# A nanobody against a carboxypeptidase regulatory-like domain

A phenylalanine sits on a strand of this target, two positions from an arginine, offering a greasy ring among polar neighbours. The target is a carboxypeptidase regulatory-like domain-containing protein from Planctomycetota, and the binder is a nanobody.

Target sequence: MLKRYSFGAALLVATVLSGCADPAPKRGPIRGTVTVDGEPLAAGRVRFFALTGGISTEGVIQDGRYEIPAERGPTSGKYRVEIVTEKKTGRKVPDRDAGPGEMKDEIVNVIPPKYNRDSTTQIDYDSSADAPHDFNLKTK

Starting nanobody: EVQLVESGGGVVQPGGSLRLSCVASRITVSDLSMAWYRQTPGNQRDWLATIFRSGRTVYADSVKGRFTVSRDNAKNTVYLQMNSLRPEDTALYYCRDSTFDYWGQGTLVTVSS

All structures here are computed, as is every verdict on whether a mutation helps or harms binding; nothing is measured. Numbering runs sequentially along each chain, without an antibody scheme.

The starting nanobody, our first running best, sets its CDR3 against that phenylalanine, target F49, and nearby R47 and E58. Its CDR1 follows the target loop from G53 to S56.

## 1. V58Y/T99F

Binder V58 in CDR2 has no lasting contact, while T99 in CDR3 rests against target R47 and E58. With both made aromatic, computed binding goes down sharply. The complex cannot be modelled reliably. A phenyl ring may suit those charged neighbours poorly, though either mutation could be responsible.

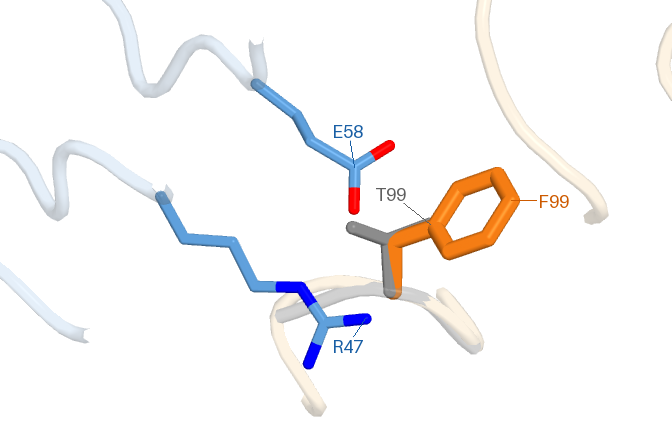
T99F overlaid on the earlier pose near target R47 and E58, with the old side chain gray, the new one orange and target residues blue. In every panel, a dashed line is a polar contact in that particular model; the text goes by what most predictions agree on, which may be fewer bonds.

## 2. T99Y/Y102L

Binder T99 again becomes aromatic, and CDR3's Y102, which leans on target S56 and hydrogen-bonds to it, becomes leucine. The predicted loss is large. No dependable binding mode emerges, perhaps because leucine cannot make that bond or because tyrosine fits badly at 99.

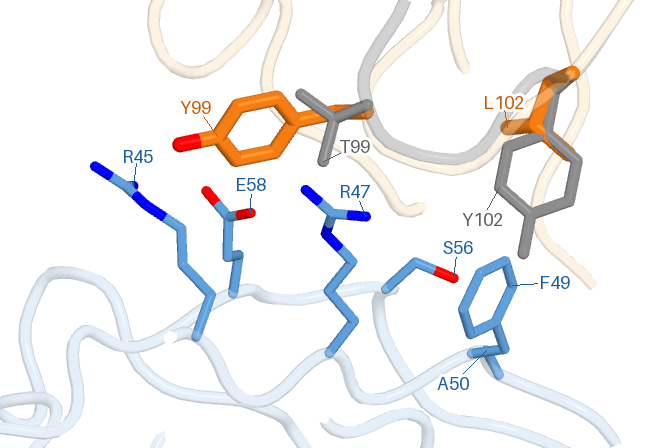
T99Y/Y102L overlaid on the earlier pose, with target R47, F49, S56 and E58.

## 3. R26V/T99N

Binder R26 in CDR1 lies against target G53 and pairs its backbone with that of S56; T99 touches target R47 and E58. This variant is expected to reduce affinity greatly. Its placement is uncertain. Valine retains the backbone groups but lacks arginine's reach, and asparagine lacks threonine's methyl branch; either could matter.

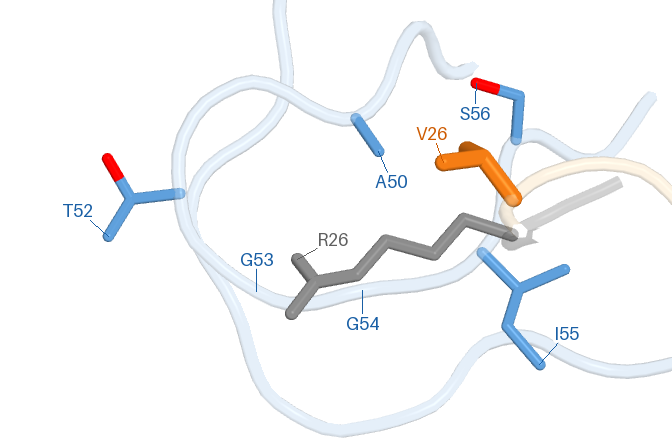
R26V overlaid on the earlier pose beside target G53, G54, I55 and S56.

## 4. D31A/T99K

Binder D31 in CDR1 only grazes target R72, and T99 sits by target R47 and E58. The predicted effect is strongly negative. With no trustworthy complex, the cause stays open. Lysine could pair with the glutamate, but it also brings positive charge toward the arginine.

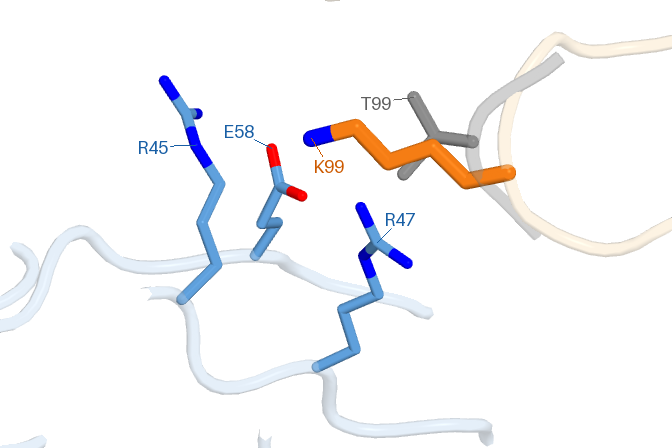
T99K overlaid on the earlier pose near target R45, R47 and E58.

## 5. F100V/Y102Q

Binder F100 is the centre of the CDR3 contact, touching target R47, F49, S56, T57 and E58, and Y102 bonds to S56 beside it. Replacing both rings is predicted to be highly deleterious. The nanobody finds no convincing position, plausibly because valine and glutamine cannot cover the same surface.

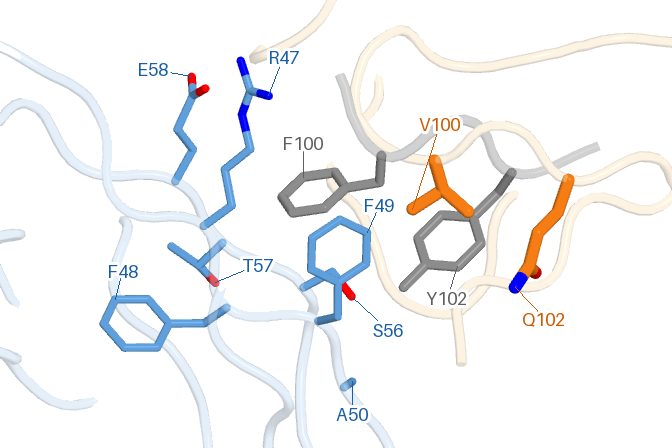
F100V/Y102Q overlaid on the earlier pose, with target R47, F49, S56, T57 and E58.

## 6. R26H/D31Y

Both mutations fall in CDR1, where binder R26 meets target G53 and S56, and D31 brushes target R72. Computed binding drops steeply. The binding mode is unresolved. Histidine is shorter than arginine and mostly uncharged, but the added bulk at 31 is also a suspect.

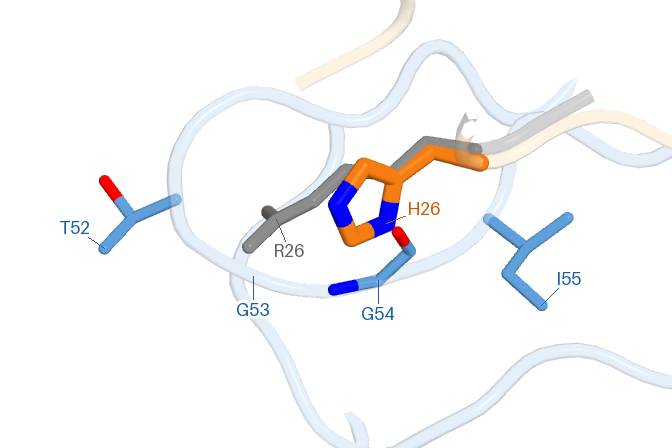
R26H overlaid on the earlier pose beside target T52, G53, G54 and I55.

## 7. R26L/Y102R

Binder R26 and Y102 both hydrogen-bond to target S56, the former through its backbone. Mutating them together gives a large predicted loss. No credible arrangement remains. Arginine can donate hydrogen bonds at 102, so that ability alone seems insufficient when leucine occupies 26.

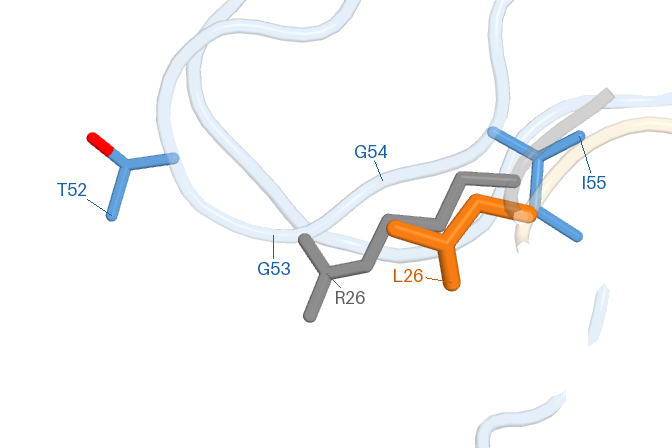
R26L overlaid on the earlier pose beside target T52, G53, G54 and I55.

## 8. I27L/S54T

Binder I27 in CDR1 rests on target S56, and S54 in CDR2 makes no persistent contact. This conservative pair is expected to enhance affinity, and it becomes the running best.

Binder L27 only skims target I55 and S56, and T54 still has no regular partner, so their own contacts do not explain the gain. Next door, binder R26 now hydrogen-bonds to the backbone of target G53 and G54, which may reflect a better-seated CDR1.

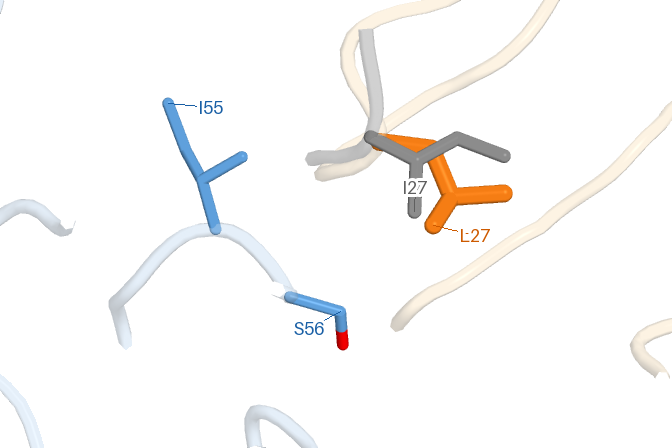
I27L beside target I55 and S56.

## 9. L27I/Y102Q

Binder L27, lightly touching target I55 and S56, reverts to isoleucine, while Y102, bonded to target S56, becomes glutamine. The predicted effect is severely negative. The complex is no longer well defined. Since the starting design docks with isoleucine at 27, Y102Q is the likelier cause.

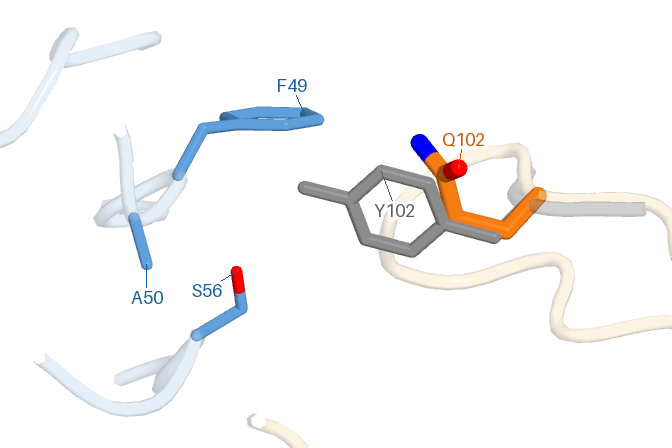
Y102Q overlaid on the earlier pose near target F49, A50 and S56.

## 10. T28L/T50Y

Binder T28 in CDR1 hydrogen-bonds to target R27, whereas T50 in CDR2 has no consistent partner. Computed binding goes down.

Binder L28 lies against target R27 and I55 but cannot keep the hydrogen bond. Binder Y50 reaches D97 in another target loop, both touching it and bonding to it. The lost bond at 28 may outweigh these additions, although the two effects are not separated.

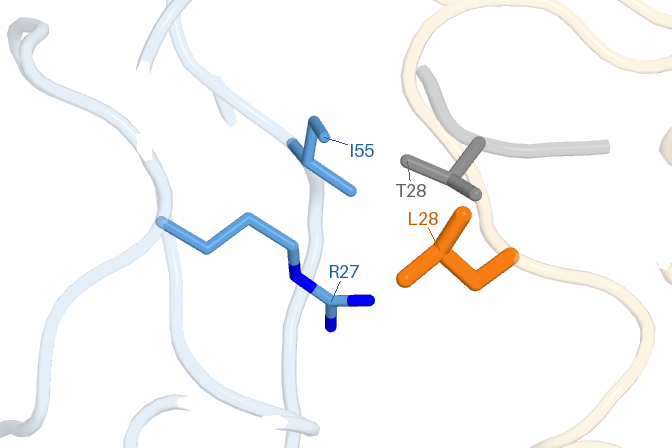
T28L beside target R27 and I55.

## 11. L27Y/Y102F

Binder L27, in glancing contact with target I55 and S56, gains a ring, and Y102, bonded to target S56, loses just its hydroxyl. The pair is predicted to be strongly deleterious. No reliable complex forms. The hydroxyl may matter, but a bulky residue at 27 could equally disturb CDR1.

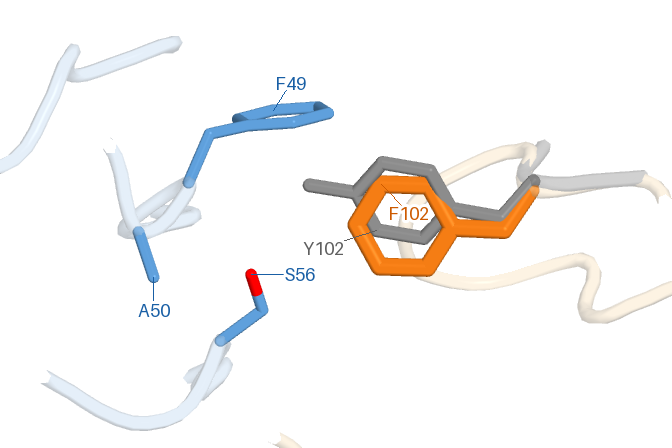
Y102F overlaid on the earlier pose near target F49, A50 and S56.

## 12. T99D/Y102L

Binder T99 adjoins target R47 and E58, and Y102 bonds to target S56. Affinity is expected to fall a long way. The modelled placement is doubtful. Aspartate faces the mirror image of lysine's problem, attracted by the arginine and repelled by the glutamate, while leucine again forfeits the bond.

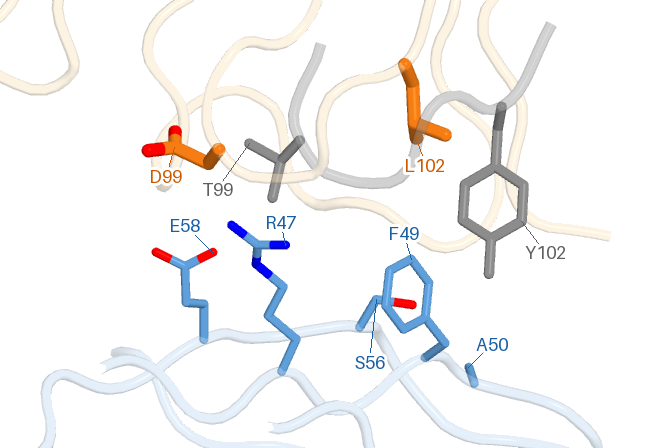
T99D/Y102L with target R47, F49, S56 and E58.

## 13. R26M/L27H

Binder R26 bonds to the backbone of target G53, G54 and S56, and L27 grazes target I55 and S56. The result is a heavy predicted loss. The nanobody has no settled orientation. Methionine approaches arginine's length without its hydrogen-bond donors, which may be the trouble, though histidine at 27 could contribute.

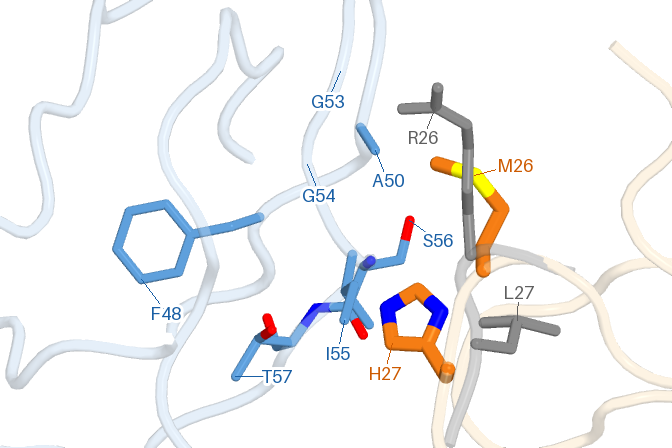
R26M/L27H overlaid on the earlier pose along target G53, G54, I55 and S56.

## 14. L27I/R53N

Binder L27 skims target I55 and S56, and R53 in CDR2 sits near the like charge of target R45. The predicted effect is negative.

Binder I27 makes the same light contacts, N53 has no stable partner, and framework W47 gains a hydrogen bond to the backbone of target D97. Removing a repulsion should help, so the contacts leave this result unexplained. The reversion at 27 may simply undo the earlier gain.

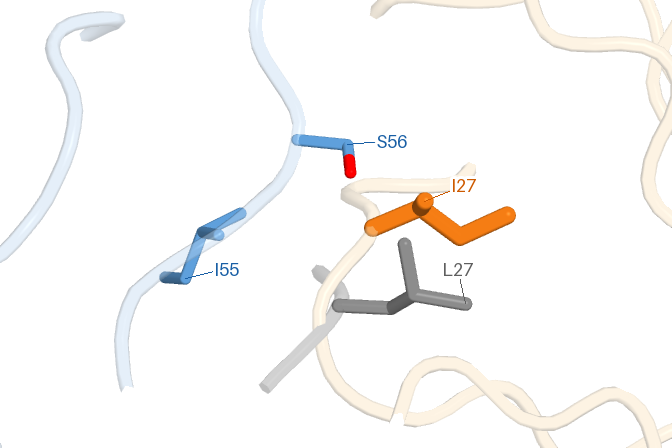
L27I beside target I55 and S56.

## 15. T50Y/V58N

Neither binder T50 nor V58, both in CDR2, holds a contact with the target. Mutating them brings a large predicted gain, and this variant becomes the running best.

Binder Y50 lies against target D97 and A98, and N58 hydrogen-bonds to the backbone of target A98 and P100. Around them, binder W47 bonds to the backbone of target D97, while binder F52 touches target E102 and binder R56 forms a salt bridge with it.

The likely benefit is a second gripping surface. This target loop has small residues and accessible backbone, which suit a flat ring and an amide. T50Y also appears in variant 10, which lost ground, so its value may depend on the accompanying mutation; neither change here can take sole credit.

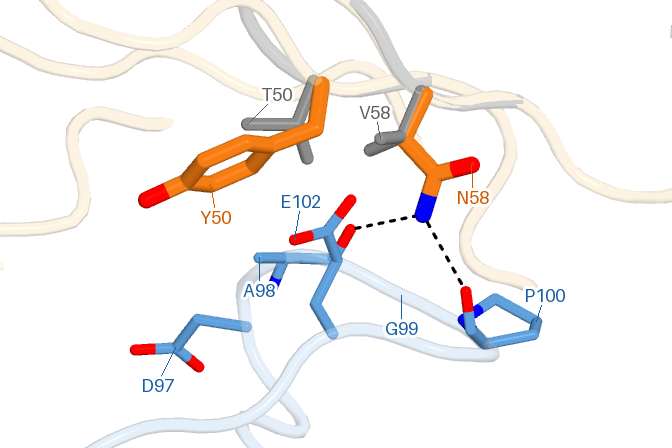
T50Y/V58N, with the old binder overlaid on the new pose, beside target D97, A98, G99, P100 and E102.

## 16. R96Y/Y102A

In the running best, binder R96 of CDR3 forms a salt bridge with target D97, and binder Y102 leans on and bonds to target S56. Computed binding falls drastically. No plausible complex is pinned down, probably because the pair removes both a charge partner and a ring from separate parts of the site.

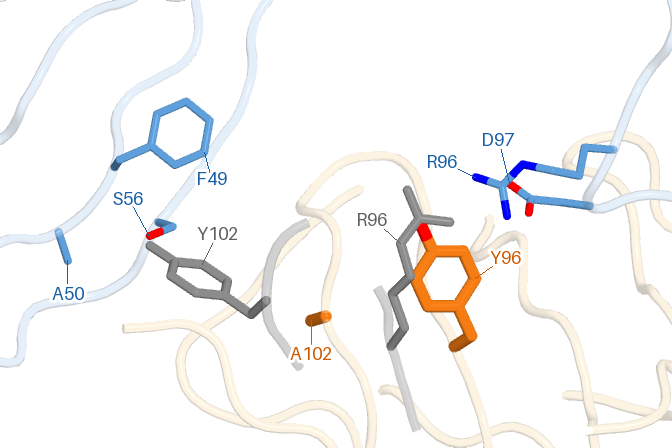
R96Y/Y102A with target F49, S56 and D97.

## 17. R56I/Y102K

Binder R56 pairs with target E102, and binder Y102 holds target S56. This combination is expected to reduce affinity markedly. Its binding mode cannot be trusted. Isoleucine cannot form the salt bridge, and flexible lysine is probably a poor substitute for the tyrosine ring.

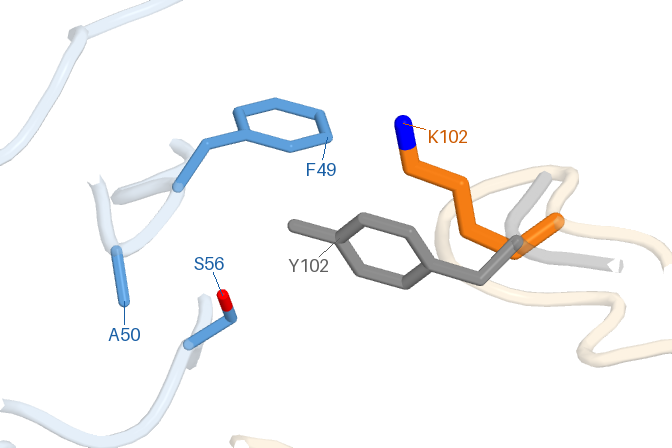
Y102K near target F49, A50 and S56.

## What the target wants

The overall best is variant 15, carrying I27L/T50Y/S54T/V58N. Its interface is modelled with confidence, and its predicted binding is far better than the starting design's.

Final nanobody: EVQLVESGGGVVQPGGSLRLSCVASRLTVSDLSMAWYRQTPGNQRDWLAYIFRTGRTNYADSVKGRFTVSRDNAKNTVYLQMNSLRPEDTALYYCRDSTFDYWGQGTLVTVSS

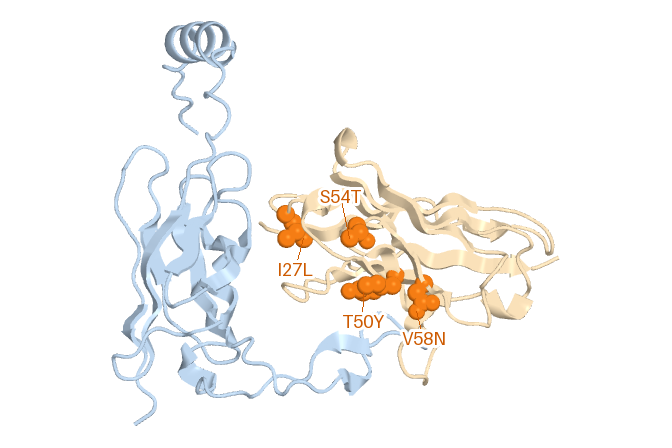
The final complex, target pale blue and binder pale orange, with side chains that differ from the start as orange spheres.

The predictions favor keeping the original core. That means a small, neutral threonine at binder 99 beside target R47 and E58, phenylalanine at 100 against target F49 and its neighbours, and tyrosine at 102 to bond with target S56. In CDR1, they favor arginine at 26 along the target's glycine-rich loop, an aliphatic residue at 27, probably leucine, and threonine at 28 for target R27.

They also favor engaging the target loop from D97 to E102. Binder W47, Y50 and F52 supply aromatic surface, N58 supplies an amide for its backbone, and binder R96 and R56 complement its acidic ends.

The changes to avoid are replacements at binder 26, 99 and 102, since every variant with one suffers a large predicted loss. Mutations always come in pairs here, so these preferences remain inferences. Both predicted gains come from changing residues with little or no target contact while leaving the core intact.